Side-chain changes in a minibinder against a Cro/C1-type helix-turn-helix protein

The target, a Cro/C1-type HTH DNA-binding domain-containing protein from Negativicutes, has the sequence MHVEKTATWGGECMTNTVELEIAIIRAGLRKKQVAEALGITKEGLRLKMNNKTEFTASEIATLYKLLNLNFESQQKIFFTQSVE

The starting binder, of 91 residues, is QNEKIPFPNERENLAFQIVFIYFALGKGKGKITVGGITVPVSKINLEAFEKAQEEVMDEVSKSENPKLTKRELALLIADKIIEVILEALEQ

Here is the predicted structure of the unmutated complex.
Amino acid sequence: MHVEKTATWGGECMTNTVELEIAIIRAGLRKKQVAEALGITKEGLRLKMNNKTEFTASEIATLYKLLNLNFESQQKIFFTQSVE
Amino acid sequence: QNEKIPFPNERENLAFQIVFIYFALGKGKGKITVGGITVPVSKINLEAFEKAQEEVMDEVSKSENPKLTKRELALLIADKIIEVILEALEQ
């Protein structure tokens, strides 16, 4: 069992697109519904999910409640380091 | 009152390491290191992490100004997670 000891966040805090898509599917939602809940367009959501723009704190808080995320999922989706 | 956490740049790194270790090790076997202090993961209550994150999300939801960035959110969460870890060290 090997765990990477060194992880640097500086500017590398990216949204894990795959994990976010899984969370949306598990919540039974479509991307259109998610975009509506955030008050943005589907295109806006696509840009955020592809890390072209960032989710704001308010958007992340909305997604946390909307997708019924727990601690591990929230961290895995929004605060992941590219470690593997 | 204005206590500084001894490793401010490491707050983000610590929060990430905690999640990564927890995820990689399953039920929290192993150890984490906070500013040179090592804590067995088994002494850390995951429910306390959950509660800490919920408190931060509640604070963000009550904010008048949605200018908070993702990075600032992560720092708020990291602060709460560090508090949980430090309480675990106090036994």

The site spans helical target residues from Ala57 to Phe78 and loop residues including Cys13, Thr15 and Phe79. All structures and binding changes here come from computational modelling, not measurement. Each mutant is compared with its parent, the best design so far.

1. Valine in place of Leu46, lysine in place of Leu68 and serine in place of Leu73 give a large predicted regression. The mutant cannot be reliably positioned on the target. In the parent, Leu68 rests on target Ala57 and Leu73 on target Ala57, Ile60 and Phe79, so polar replacements plausibly spoil a hydrophobic patch.

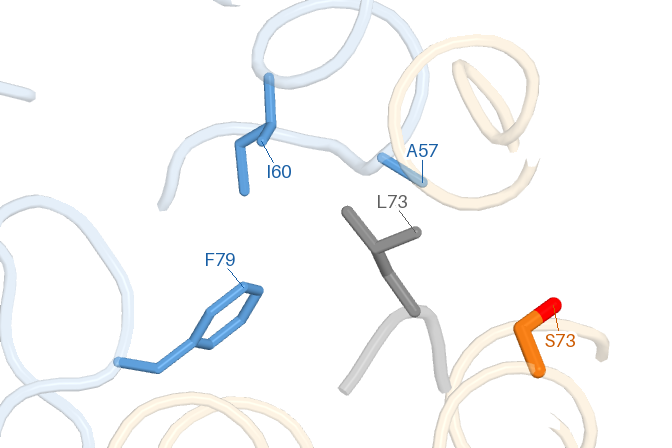
Serine (orange) in place of Leu73 (gray), overlaid on the parent's pose, with target Ala57, Ile60 and Phe79 (blue). Each close-up shows one of several predicted models, with close polar atoms joined by dashes; only those that persist from model to model count as bonds in the text.

2. Arginine in place of both Lys70 and Ala74, in helix 3, makes the binder bind better in the model. Like the lysine, Arg70 hydrogen-bonds to target Thr15 and the Phe78 backbone, but it adds a salt bridge with target Glu54 and packing against Met14. Arg74 exchanges contact with target Trp9 for Cys13 and bonds to the Phe79 backbone. Arginine's reach and multiple donors may suit these loops. Both changes are carried forward.

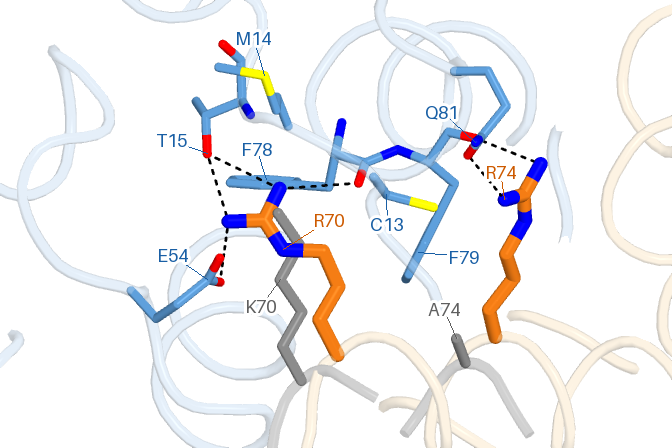
Arginines in place of Lys70 and Ala74, with target Cys13, Met14, Thr15, Glu54, Phe78 and Phe79.

3. With arginine in place of both Glu50 and Ile77, and tyrosine in place of Leu68, the mutant is predicted to bind about as strongly as the parent, which stands. The pose shifts, and Arg77 hydrogen-bonds to target Gln74, Gln75 and the Phe71 backbone. Tyr68, however, loses the backbone bond to target Ala57, and Arg50 finds no lasting partner. Gains and losses may cancel.

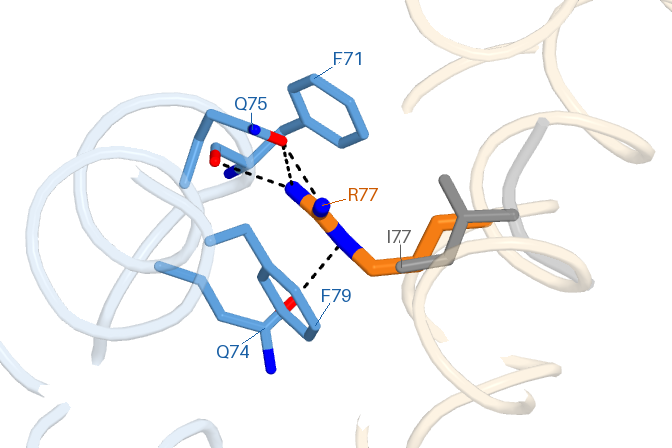
Arginine in place of Ile77, with target Phe71, Gln74, Gln75 and Phe79.

4. Introducing aspartate in place of Ser61 and tyrosine in place of Arg74 lowers predicted affinity. Asp61 trades contact with target Ala61 for a salt bridge with target Lys65. Tyr74 lies against target Trp9 and Phe79 but gives up Cys13 and the bond to the Phe79 backbone, the likelier cost.

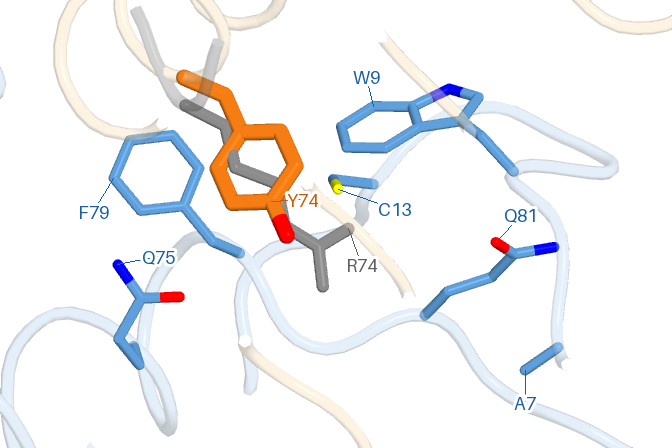
Tyrosine in place of Arg74, with target Trp9, Cys13, Phe79 and Gln81.

5. Asparagine in place of Gln53, isoleucine in place of Met57 and aspartate in place of Ser61 give a predicted improvement on the parent. In a shifted pose, Asn53 hydrogen-bonds to target Gln74 rather than Gln75, Ile57 retains target Ala61 and Tyr64 but leaves Phe79, and Asp61 pairs with target Lys65. Shorter side chains at 53 and 57 may seat helix 2 better, though no single change can be credited. All three are kept.

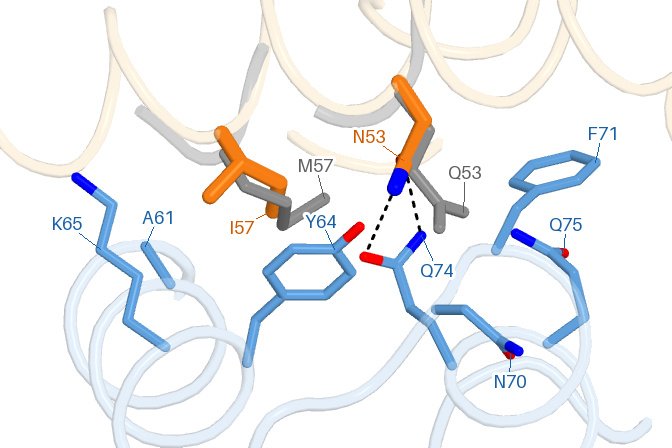
Asparagine in place of Gln53 and isoleucine in place of Met57, with target Ala61, Tyr64, Phe71 and Gln74.

6. Alanine in place of Val60 and histidine in place of Arg70 make the binder a poorer predicted partner. Ala60 no longer reaches target Ala61. His70 keeps the bond to the target's Phe78 backbone but, shorter and mostly uncharged, loses those to Thr15 and the Cys13 backbone, along with the Glu54 salt bridge.

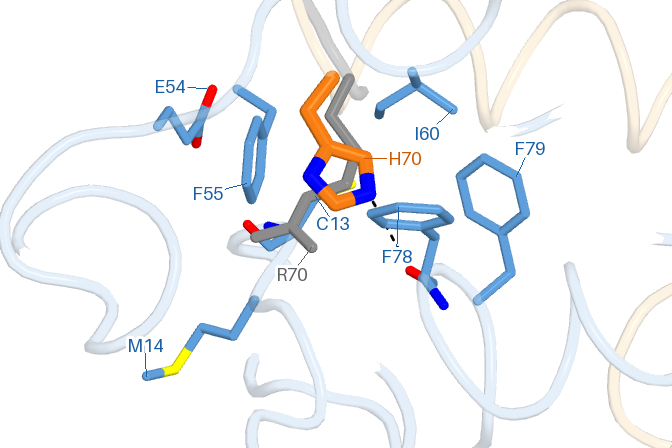
Histidine in place of Arg70, with target Cys13, Met14, Glu54, Ile60, Phe78 and Phe79.

7. With alanine in place of Val19 and asparagine in place of Ile77, the mutant is expected to bind more weakly than the parent. Ala19 still meets target Phe71, whereas Asn77 leaves target Phe79 and only grazes Phe71 and Gln74. Lost cover over Phe79 may contribute.

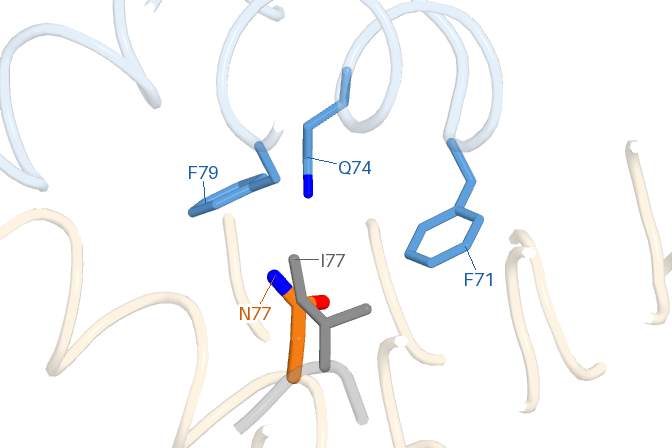
Asparagine in place of Ile77, with target Phe71, Gln74 and Phe79.

8. Introducing glutamate in place of Asn9 and tyrosine in place of Asn53 sharply lowers predicted affinity. Position 9 stays clear of the target. Tyr53 presses against target Tyr64, Phe71 and Gln74 but forfeits the hydrogen bond to Gln74, and binder Asn65 loses its bond to target Ser58. The ring may be too bulky here.

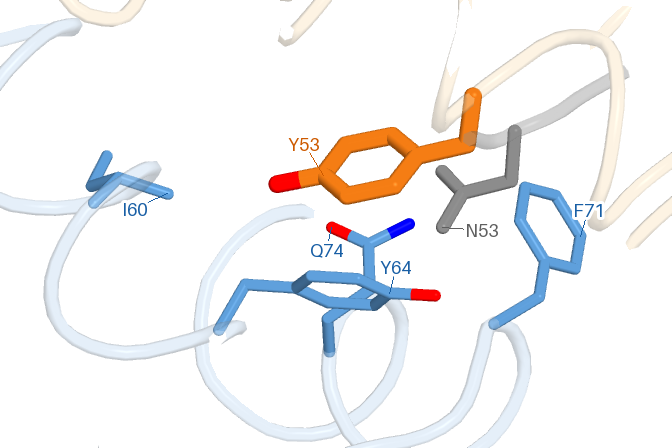
Tyrosine in place of Asn53, with target Ile60, Tyr64, Phe71 and Gln74.

9. Tryptophan in place of Leu68 and tyrosine in place of Leu73 produce a large computed regression. Trp68 keeps the backbone bond to target Ala57 but loses the packing. Tyr73 retains leucine's partners and adds a hydrogen bond to target Gln74, yet binder Glu54 parts from target Tyr64, and binder Asp58 from target Lys65. The larger rings perhaps unsettle helix 2.

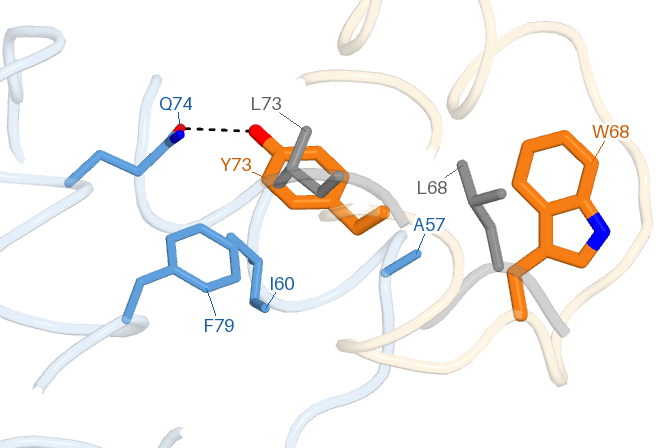
Tryptophan in place of Leu68 and tyrosine in place of Leu73, with target Ala57, Ile60, Gln74 and Phe79.

10. Histidine in place of Phe23, threonine in place of Asp61 and phenylalanine in place of Arg71 leave predicted binding much the same, and the parent is retained. His23 leaves target Phe71 and Glu72, but binder Tyr22 takes up both, perhaps compensating. Thr61 lacks the salt bridge with target Lys65, and the binder's new Phe71 merely brushes target Trp9.

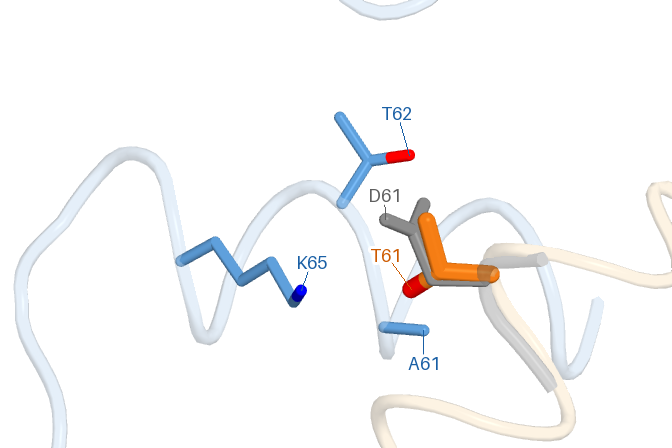
Threonine in place of Asp61, with target Ala61, Thr62 and Lys65.

11. With glycine in place of Glu50, leucine in place of Asn65 and tyrosine in place of Arg70, the mutant is predicted to bind far more weakly. Gly50 loses the bond to the target's Phe71 backbone, and Leu65 the bond to target Ser58. Tyr70 still lies on target Ile60 and Phe79 but engages neither Thr15 nor Glu54. These polar losses probably add up.

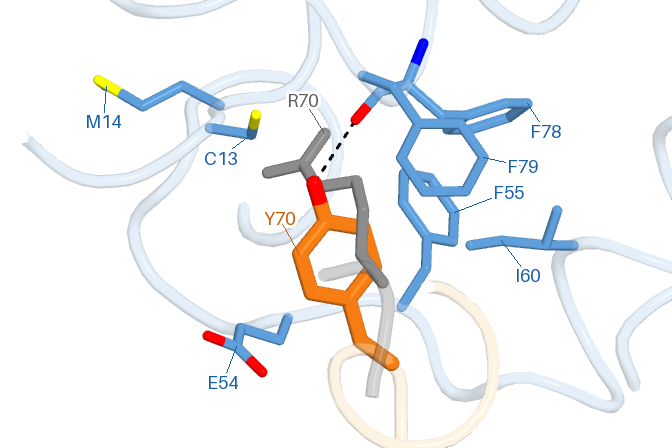
Tyrosine in place of Arg70, with target Cys13, Glu54, Ile60, Phe78 and Phe79.

12. Introducing tryptophan in place of Leu46 and histidine in place of both Asn65 and Arg70 reduces modelled affinity. Trp46 loses a marginal contact with target Phe71, and His65 approaches target Ser58 without bonding. His70 again misses target Thr15 and Glu54, suggesting that a ring cannot do arginine's job here.

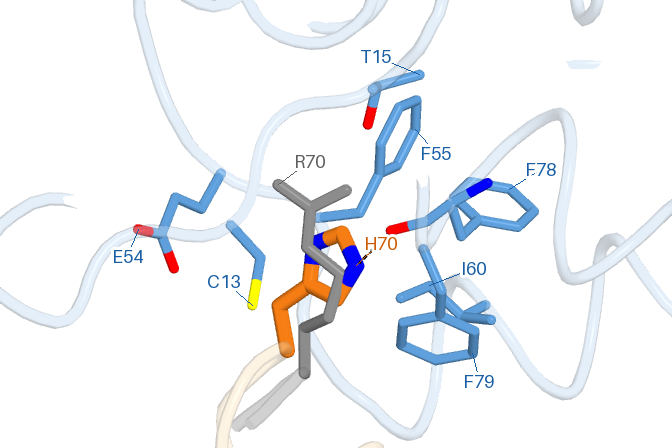
Histidine in place of Arg70, with target Cys13, Thr15, Glu54, Ile60, Phe78 and Phe79.

13. Aspartate in place of Glu50 and asparagine in place of Asp61 bring essentially no predicted change from the parent, which remains. Asp50 preserves the bond to the target's Phe71 backbone. Asn61 exchanges the salt bridge with target Lys65 for a bond to the target's Ala61 backbone, so a charge at 61 appears dispensable.

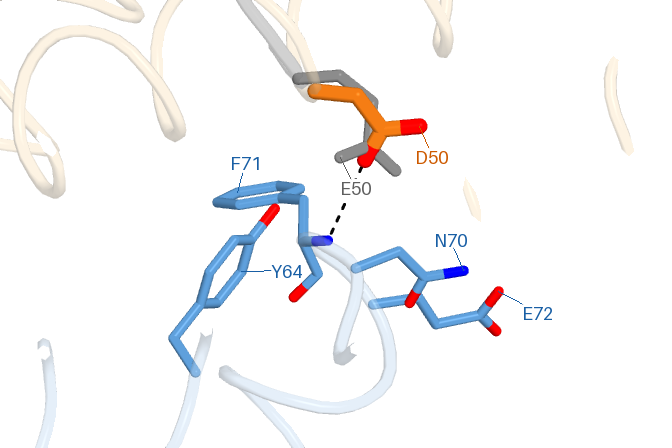
Aspartate in place of Glu50, with target Tyr64, Asn70, Phe71 and Glu72.

14. Glutamine in place of Phe16, valine in place of Glu50 and methionine in place of Ile77 make the binder bind worse in the model. Gln16 leaves target Gln75, Val50 leaves target Asn70 and Phe71, and Met77 still meets target Phe79. Binder Arg70 also loses its bond to the target's Cys13 backbone. The contacts single out no cause.

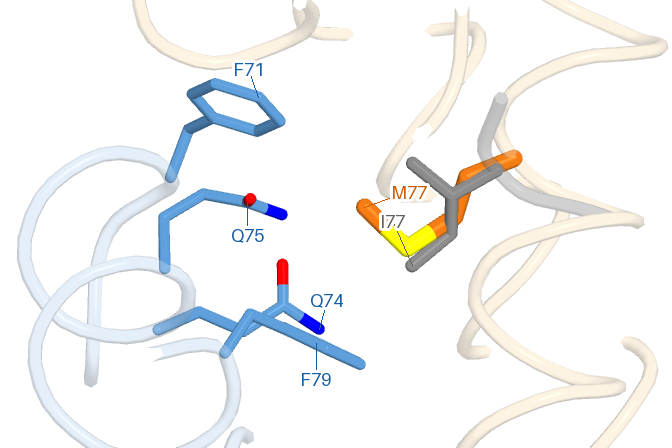
Methionine in place of Ile77, with target Phe71, Gln74, Gln75 and Phe79.

15. With arginine in place of Phe16 and leucine in place of Ile18, both in helix 1, the mutant is predicted to bind more strongly than the parent. Arg16 leaves target Gln75 and only skims Gln81. Leu18 reaches target Phe71, which the isoleucine did not, and with binder Tyr22 takes over there from Val19 and Phe23. Binder Asn53 gains a hydrogen bond to target Tyr64. A better fit around that phenylalanine may be responsible, and both changes are retained.

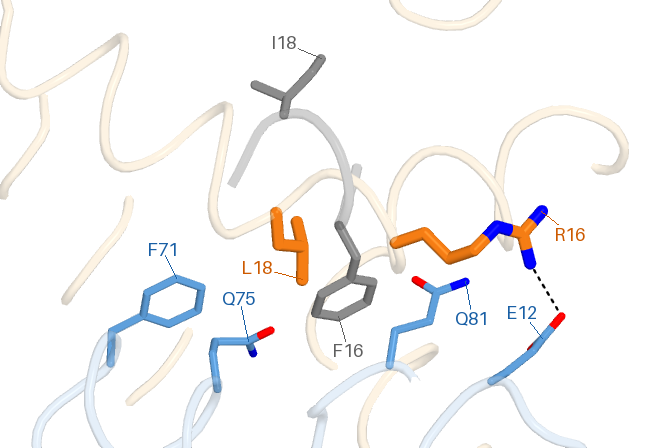
Arginine in place of Phe16 and leucine in place of Ile18, with target Glu12, Phe71, Gln75 and Gln81.

16. Introducing glutamate in place of Asn9, methionine in place of Ala15 and alanine in place of Phe23 lowers expected affinity. Position 9 again finds no partner, Met15 just reaches target Trp9, and Ala23 loses target Glu72. Since binder Tyr22 picks up Glu72, the contacts explain the decline poorly.

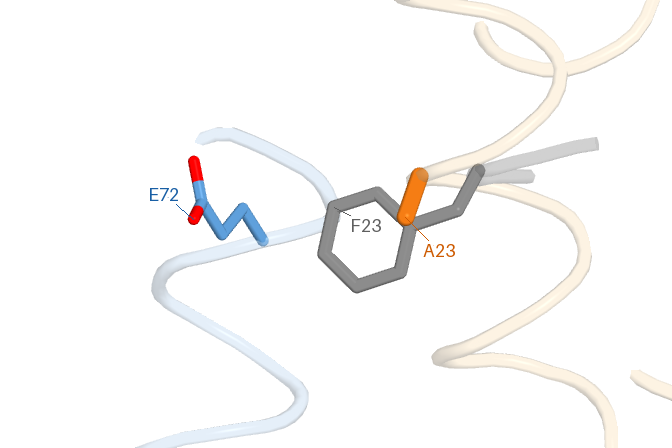
Alanine in place of Phe23, with target Glu72.

17. Aspartate in place of Leu68 and isoleucine in place of Arg70 give a large predicted regression. Asp68 keeps the backbone bond to target Ala57 but not the packing. Ile70 contacts target Ile60, Phe78 and Phe79, yet cannot make arginine's hydrogen bonds or salt bridge. The pose shifts and binder Leu73 leaves target Phe79, suggesting that these positions help locate helix 3.

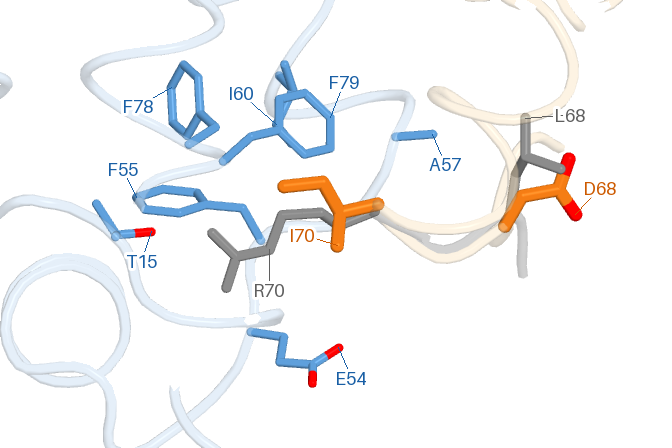
Aspartate in place of Leu68 and isoleucine in place of Arg70, with target Thr15, Glu54, Ala57, Ile60, Phe78 and Phe79.

The best design is mutant 15, carrying Arg16, Leu18, Asn53, Ile57, Asp61, Arg70 and Arg74. Its interface is modelled with confidence, and it is predicted to bind far better than the starting binder. Its sequence is QNEKIPFPNERENLARQLVFIYFALGKGKGKITVGGITVPVSKINLEAFEKANEEVIDEVDKSENPKLTRRELRLLIADKIIEVILEALEQ

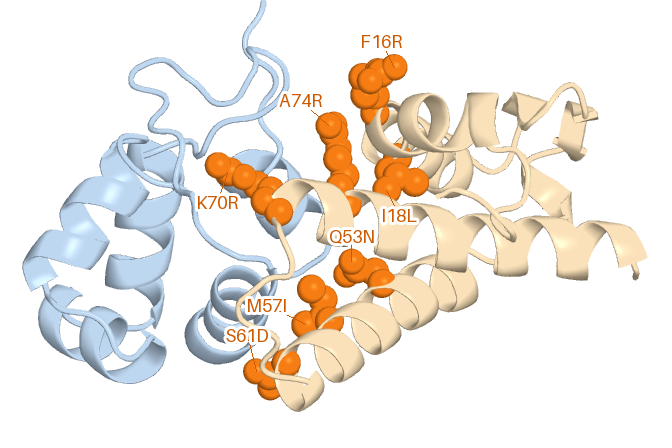
The final complex, with the target pale blue, the binder pale orange and side chains differing from the start as orange spheres.

The predictions favor a hydrophobic centre with specific polar contacts around it, although changes always came in groups and individual roles are inferred. Binder Val60, Leu68 and Leu73 cover the target's Ala57, Ile60, Ala61 and Phe79 with medium-sized aliphatic side chains, while Leu18, Tyr22 and Phe49 surround target Phe71. The target's loops favor arginine at binder positions 70 and 74, especially at 70, where it reaches Thr15, Glu54 and the Phe78 backbone. Near target Tyr64 and Gln74, they favor a compact amide at 53 alongside isoleucine at 57, and asparagine at 65 supplies a bond to target Ser58. Position 61 accepts several small polar residues. What they disfavor is rings or isoleucine at 70, tyrosine at 53 or 74, serine or tyrosine at 73, and charge or tryptophan at 68.